# A nanobody against a HigA-family antidote protein

The target, a HigA-family addiction module antidote protein from Bacteroidales, has this sequence: MNELTAYIPTHPGAVIKEELEYRQISQKKFAELVSMPYSMLNEILNGKRPVSAEFALSVEAALGISADLLGRMQTRYNFTLARKDQKTLARLDAIRNICASLL

The starting binder is a 125-residue nanobody: DVQLVESGGGLVQPGGSLRLSCAASGRTDSIPYMGWFRQAPGKAREFVVAIRLKATAYDAVSLEGRFTISRDNAKNTVYLQINSLRPEDTAVYYCASLKSRSFAALTSPSGIDYWGQGTLVTVSS

The two are predicted to dock like this:
Amino acid sequence: MNELTAYIPTHPGAVIKEELEYRQISQKKFAELVSMPYSMLNEILNGKRPVSAEFALSVEAALGISADLLGRMQTRYNFTLARKDQKTLARLDAIRNICASLL
Amino acid sequence: DVQLVESGGGLVQPGGSLRLSCAASGRTDSIPYMGWFRQAPGKAREFVVAIRLKATAYDAVSLEGRFTISRDNAKNTVYLQINSLRPEDTAVYYCASLKSRSFAALTSPSGIDYWGQGTLVTVSS
């Protein structure tokens, strides 16, 4: 099938997870290599925890994936989800209404 | 072998938009990644955007939100939409692909298996 239905931003953890699978490095072994608890790493790789700058630099050192790229991916992911969140949209509308009265 | 042919380059005004195409031919049945690089005069070739197509939905990695990538699997073609063009976007844009290489290899020019000939985008002031 060649249909495209919706844009879903890639969490940077997903590309790190694929790279580990490609290199046949277990998540447990990688957690030891970067001195991170396994559960924390697993959350990052499954998109439940953001990729921090410190972790991104560790990934770059270990796997050669640009830390800058990982950071930009995380930012794009965060904004894409936030812009779709209904509670956030309602709060932004309230802010705009207040600020419009200041013009 | 895989052959990549870009098209759609040209002269545009600042603020305009342009859609580039990259048609893939040859042994294309297992290309997991395709992407775009660009090379401005006097600069190194740099990563712009890539697409990972292994499931029914596509997902993309981009340095900026002005760049959107999509794929038409029936035509083995990847599209790069560039919006809000700026003079600094002037460059030769290259299509690139990997067969079964890592994502790390996709984002480096030295890791790319196949290149197109490039298409020139000029943004005049």

The site combines the target's N-terminal stretch, a helix carrying Val15, Glu18, Glu19 and Tyr22, and a hydrophobic patch around Ile65, Leu69 and Met73. Residues are numbered sequentially along each chain, without antibody numbering.

All structures and binding outcomes here are computed, not measured. Each mutant is compared with the parent sequence, meaning the best design up to that point, and every edit is in the binder.

## CDR3 and CDR1 along the target helix

Q: Is p.Ser100Asn bad news for predicted binding?

A: Yes, it is predicted to be bad news. In the parent sequence, Ser100 of CDR3 only grazes the target's Tyr22. The mutant cannot be placed reliably on the target, so its contacts are unknown. A longer, polar amide may be a poor neighbour for that aromatic ring.

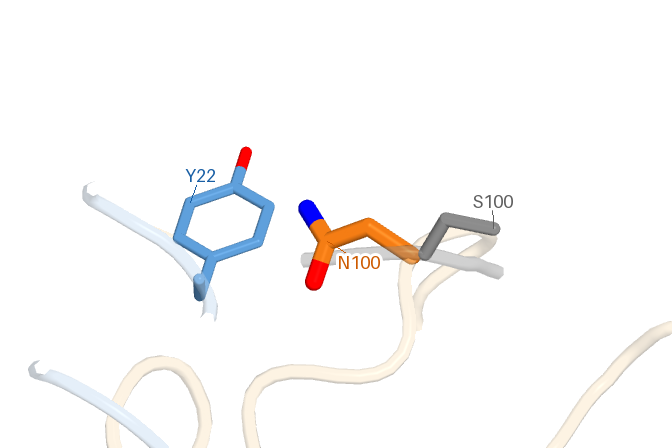
The p.Ser100Asn edit beside Tyr22, with the old side chain in gray, the new one in orange and the target in blue. Here and below, any dashes link polar atoms that lie close in one sampled model; the discussion ignores those that don't recur across predictions.

Q: What does p.Tyr33Lys do to predicted affinity for the target?

A: It reduces predicted affinity. Tyr33 in CDR1 hydrogen-bonds to the target's Glu18. Lysine could in principle pair with that acid, but the mutant yields no trustworthy complex. A flexible chain may be a poor substitute for a ring that holds its hydroxyl in place.

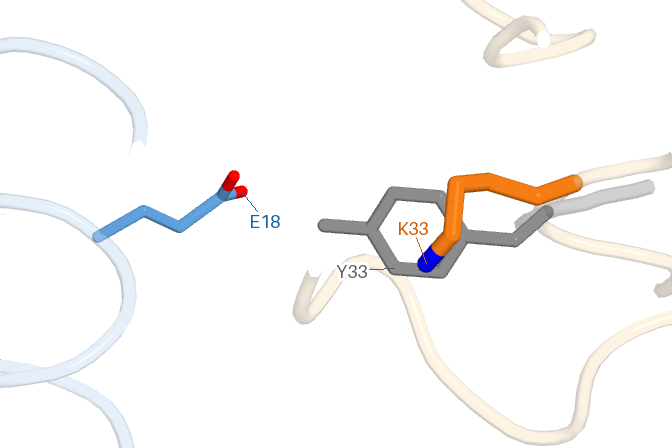
The p.Tyr33Lys edit with the target's Glu18.

Q: Do p.Ser100Gly and p.Phe103Leu together make the binder less effective?

A: Yes, less effective in the prediction. The parent's Phe103, in CDR3, rests on the target's Val15, Ile65 and Leu69, while its backbone hydrogen-bonds to Glu19. Ser100 just brushes Tyr22. No dependable binding arrangement emerges for the mutant. Glycine could loosen the loop and leucine could fit the patch less well, but the effects cannot be separated.

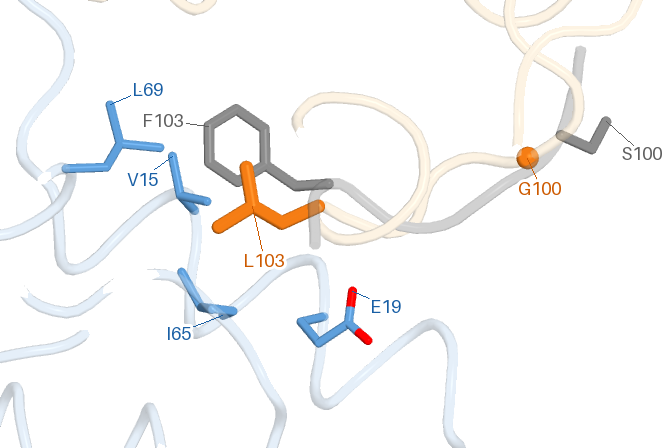
The p.Ser100Gly and p.Phe103Leu edits with the target's Val15, Glu19, Ile65 and Leu69.

Q: How does predicted affinity change with p.Arg101Pro?

A: Predicted affinity rises sharply. Arg101 in CDR3 hardly reaches the target's Tyr22, whereas proline packs against it. Proline suits aromatic faces and restricts the backbone, so it may both supply a contact and steady the loop.

Elsewhere, the binder's framework residue Ala60 gains backbone-to-backbone hydrogen bonds with the target's Ile8 and Thr10, and binder Phe103 exchanges Leu69 for Met73. This mutant becomes the parent sequence.

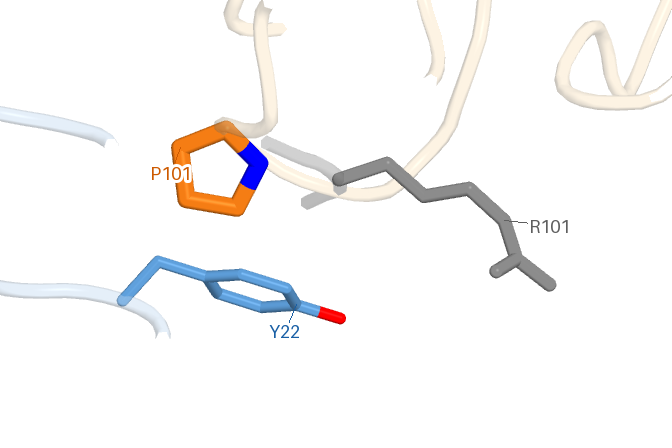
The p.Arg101Pro edit beside the target's Tyr22, with the old binder laid onto the new pose.

## CDR2 and the margins of the interface

Q: Say we engineer p.Ala55Lys into the binder. Gain, loss or no real change in predicted binding?

A: A predicted loss. Neither alanine nor lysine at this CDR2 position keeps in contact with the target. The binder's Ala60 loses its bond to Ile8, and Ser100 loses the packing on Tyr22 that it has in the current parent. Binder Phe103 returns from Met73 to Leu69, and Val61 picks up Thr10. Any effect seems indirect, and the contacts do not reveal its cause.

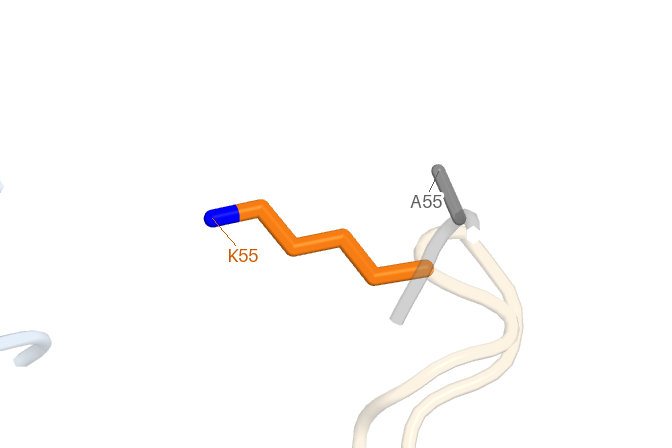
The p.Ala55Lys edit, with no target residue close enough to draw.

Q: Is p.Leu106Val bad news for the binder's predicted affinity?

A: Yes, the prediction is worse. This CDR3 position has no lasting target contact with either side chain, yet the backbone bond from binder Ala60 to target Ile8 disappears. Leucine may help support the loop's shape, although the contacts cannot establish that.

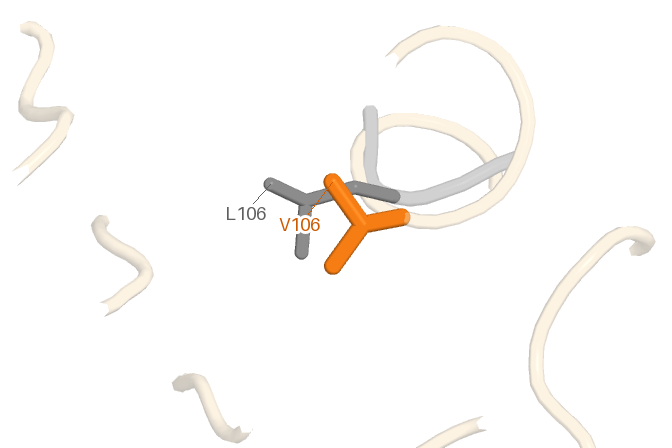
The p.Leu106Val edit, with no target residue within drawing range.

Q: What does p.Arg52His do to predicted affinity?

A: It lowers predicted affinity. Arg52 in CDR2 lies against the target's Thr10 and Glu18 and forms a salt bridge with the latter. Histidine, shorter and mostly uncharged, keeps only a hydrogen bond to Glu18. Binder Ala60 also loses its backbone pairing with Ile8 and Thr10. New packing by binder Tyr33 on Glu18 and Phe103 on Leu69 does not compensate, suggesting that arginine's reach and charge matter.

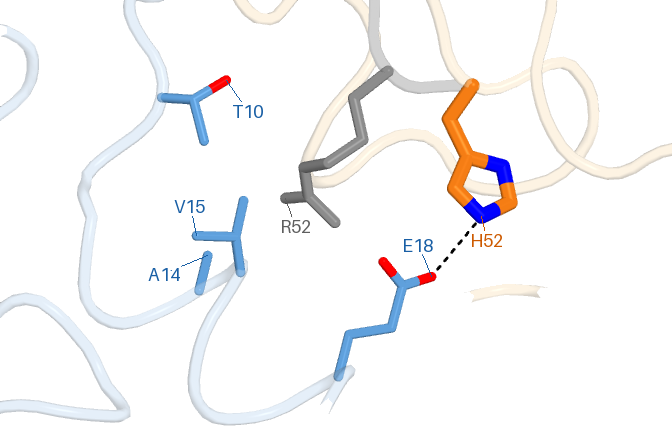
The p.Arg52His edit with the target's Thr10, Ala14, Val15 and Glu18.

Q: Does p.Lys54Asn make the binder less effective at binding the target?

A: Yes, it is modelled as less effective. Lys54 in CDR2 only skims the target's Glu18, and asparagine makes no persistent contact in this mutant. The bond between binder Ala60 and target Ile8 is lost again. On this parent, the edit removes a positive charge near an acid and appears to offer nothing in return.

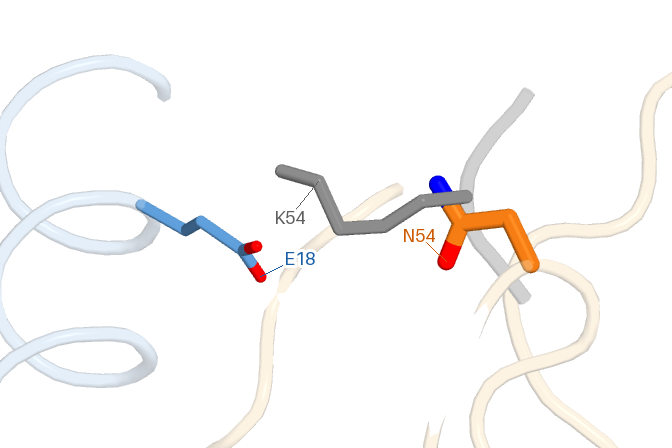
The p.Lys54Asn edit near the target's Glu18.

## Around Tyr22 and the N-terminal strand

Q: Describe the change in predicted affinity resulting from p.Ser100Val.

A: Predicted affinity rises. Both serine and valine pack on the target's Tyr22, but valine offers the ring a nonpolar surface. Its branching may also stiffen CDR3, and binder Tyr33 and Pro101 both gain packing on Glu18. A preference for a compact hydrophobic residue would also fit the poorer asparagine and glycine-containing mutants, though those come from an earlier parent. Val100 joins Pro101 in the parent sequence.

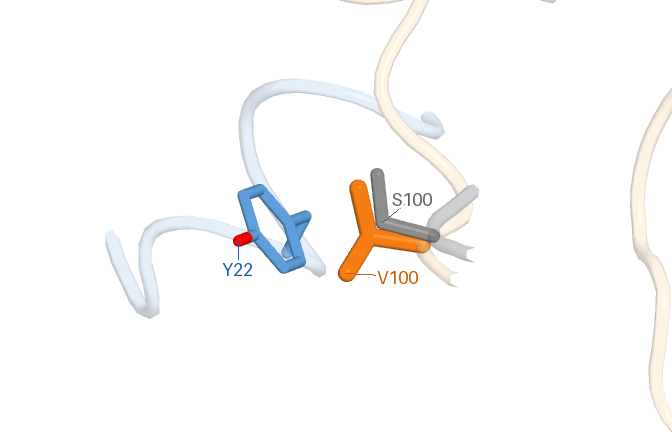
The p.Ser100Val edit beside the target's Tyr22.

Q: Say we introduce p.Lys54Asn and p.Ala57Pro together. Gain, loss or no real change?

A: A predicted gain. In CDR2, Lys54 has no steady partner in this parent, while Asn54 hydrogen-bonds to the target's Glu18. Ala57 lightly touches the target's Leu4 and Thr5, and Pro57 makes no regular contact. The target's Tyr7 leaves binder Thr68 and packs with Ile51, Tyr58 and Arg71.

Proline may shape CDR2 so that asparagine can reach Glu18. However, Pro57 is never tested alone, and the lone Asn54 edit precedes Val100, so neither edit can take the credit. Both are carried into the parent sequence.

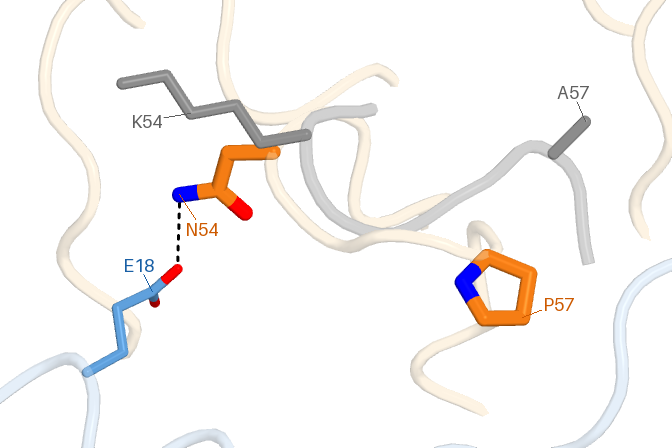
The p.Lys54Asn and p.Ala57Pro edits with the target's Glu18, showing the old binder laid onto the new pose.

## CDR3 at Glu19 and the hydrophobic patch

Q: Is p.Ser102Tyr bad news for predicted binding?

A: Yes, very bad news in the prediction. The binder's Ser102 hydrogen-bonds to the target's Glu19 while sitting against Tyr22. With tyrosine there, no credible complex is found. Tyrosine also has a hydroxyl, but carries it much farther out on a ring that probably crowds this spot.

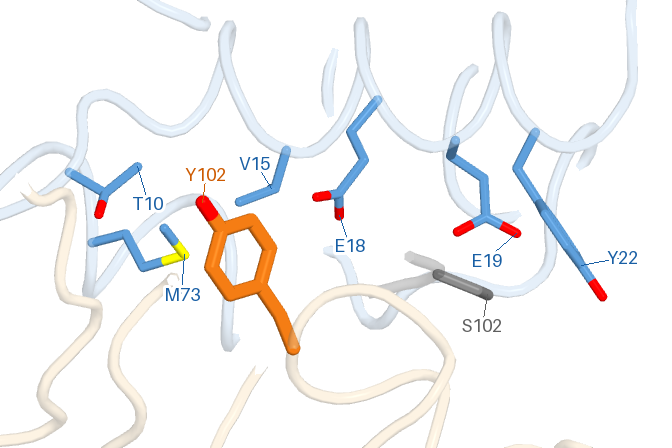
The p.Ser102Tyr edit, laid onto the earlier design's pose, among target residues including Glu18, Glu19 and Tyr22.

Q: What does p.Ser102Gly do to predicted affinity?

A: It greatly reduces predicted affinity. Serine's hydrogen bond and packing give way to glancing contact with the target's Glu18, Glu19 and Tyr22. Binder Pro101 also comes off Tyr22. Smallness alone is evidently insufficient: the position seems to need a hydroxyl close to the backbone, and glycine may also slacken the loop.

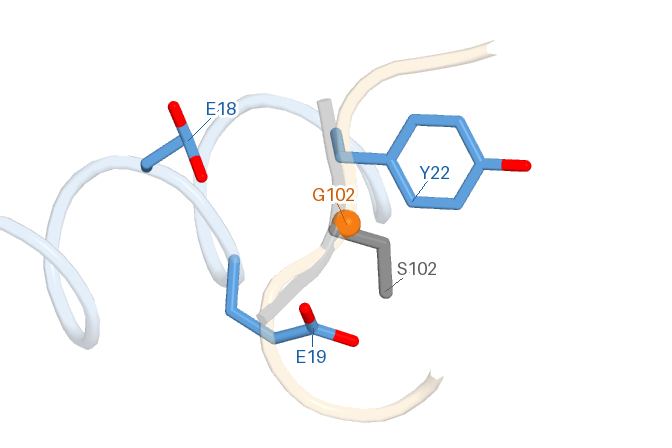
The p.Ser102Gly edit with the target's Glu18, Glu19 and Tyr22.

Q: Does p.Phe103Ile render the binder less effective?

A: No, it is predicted to be about equally effective. Isoleucine keeps the packing on the target's Val15 and Ile65 and the backbone hydrogen bond to Glu19. It trades packing on Met73 for packing on Glu19, while binder Leu63 loses Leu69. An aromatic ring thus seems optional here, which cautions against blaming leucine alone for the earlier paired result. The parent sequence keeps Phe103.

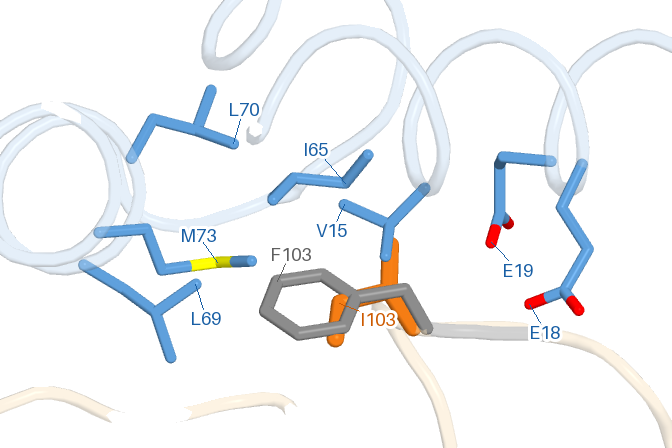
The p.Phe103Ile edit among target residues including Val15, Glu19, Ile65 and Met73.

## Glu18 and its neighbours

Q: How does predicted affinity change when p.Tyr33Lys is made in the current parent?

A: Predicted affinity falls steeply. Lysine forms a salt bridge with the target's Glu18, replacing tyrosine's hydrogen bond and packing. Binder Ile51 and Tyr58 lose Tyr7, and Asp59 loses its packing on Thr10. New contacts include a salt bridge from binder Arg19 to target Glu3, and packing of Phe47 on Leu69 and Tyr58 on Leu4. Lysine fares worse on both parents, suggesting that charge pairing cannot replace the ring's shape.

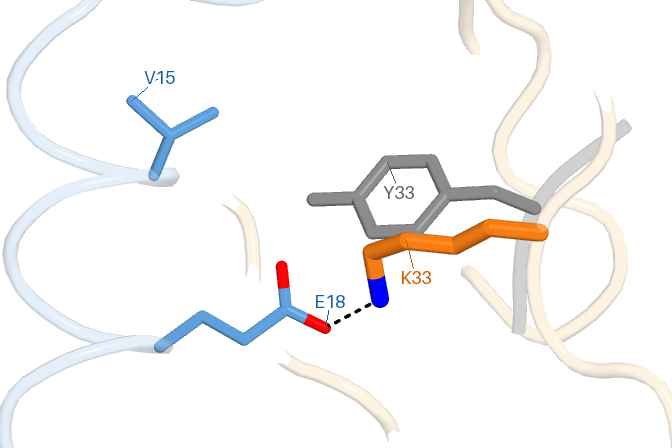
The p.Tyr33Lys edit with the target's Val15 and Glu18.

Q: Say we combine p.Pro101Gln with p.Ser102Val. Gain, loss or no real change?

A: A large predicted loss. In the parent, Pro101 packs on the target's Glu18 and Tyr22, and Ser102 bonds to Glu19 and lies against Tyr22. The mutant's placement is too uncertain to read contacts from. Glutamine gives up proline's rigidity and valine lacks serine's hydroxyl, so either or both could be responsible.

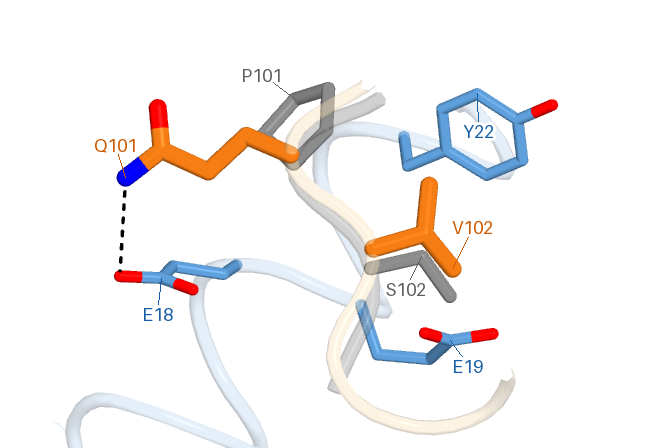
The p.Pro101Gln and p.Ser102Val edits with the target's Glu18, Glu19 and Tyr22.

Q: Is pairing p.Tyr33Met with p.Asn54Arg bad news for predicted binding?

A: Yes, it is predicted to be far worse. The binder's Tyr33 and Asn54 both hydrogen-bond to the target's Glu18, and the mutant has no reliable bound arrangement. Methionine cannot replace tyrosine's hydroxyl, and arginine may be too long for asparagine's place. Their separate contributions are unknown.

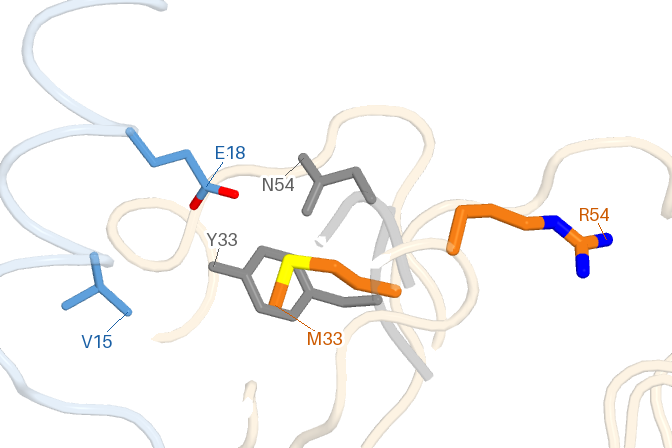
The p.Tyr33Met and p.Asn54Arg edits, laid onto the earlier design's pose, with the target's Val15 and Glu18.

## The whole interface

The best design carries p.Lys54Asn, p.Ala57Pro, p.Ser100Val and p.Arg101Pro. It is predicted to bind far better than the starting nanobody, and its interface is modelled with confidence.

Its sequence is: DVQLVESGGGLVQPGGSLRLSCAASGRTDSIPYMGWFRQAPGKAREFVVAIRLNATPYDAVSLEGRFTISRDNAKNTVYLQINSLRPEDTAVYYCASLKVPSFAALTSPSGIDYWGQGTLVTVSS

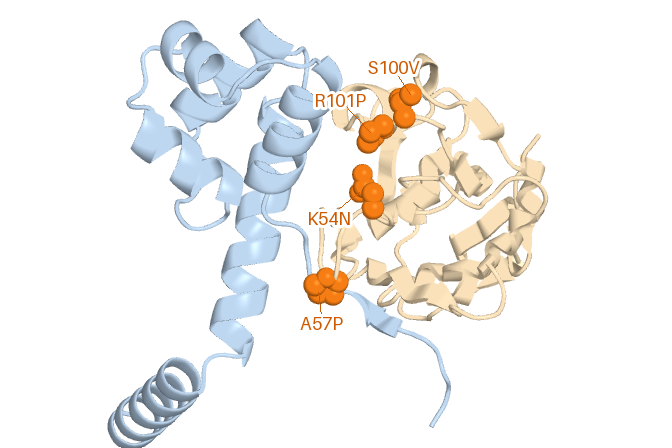
The final complex, with the target in pale blue, the binder in pale orange and side chains that differ from the start as orange spheres.

At the target's Tyr22, the predictions favor compact, nonpolar side chains that restrain the loop: Pro101, the largest single improvement, and Val100. At Glu19 they favor the short hydroxyl of binder Ser102, supported by backbone hydrogen bonds from Phe103 and Ala104. The target's Val15 and Ile65 suit a substantial hydrophobic residue at binder position 103, where phenylalanine and isoleucine do about equally well.

Around the target's Glu18, the favored combination is the ring and hydroxyl of Tyr33, the salt bridge of Arg52 and the amide of Asn54, which helps only in the mutant that also carries Pro57.

The framework contributes too. Binder Ala60 pairs its backbone with the target's Ile8 and Thr10, Arg71 joins Ile51 and Tyr58 against Tyr7, and Val61 and Leu63 cover Met73 and Leu69.

The predictions argue against enlarging or removing the side chain at position 102, replacing Arg52 with histidine, or trading Tyr33 for a positive charge. They also discourage treating positions without target contacts, such as 55 and 106, as free to change.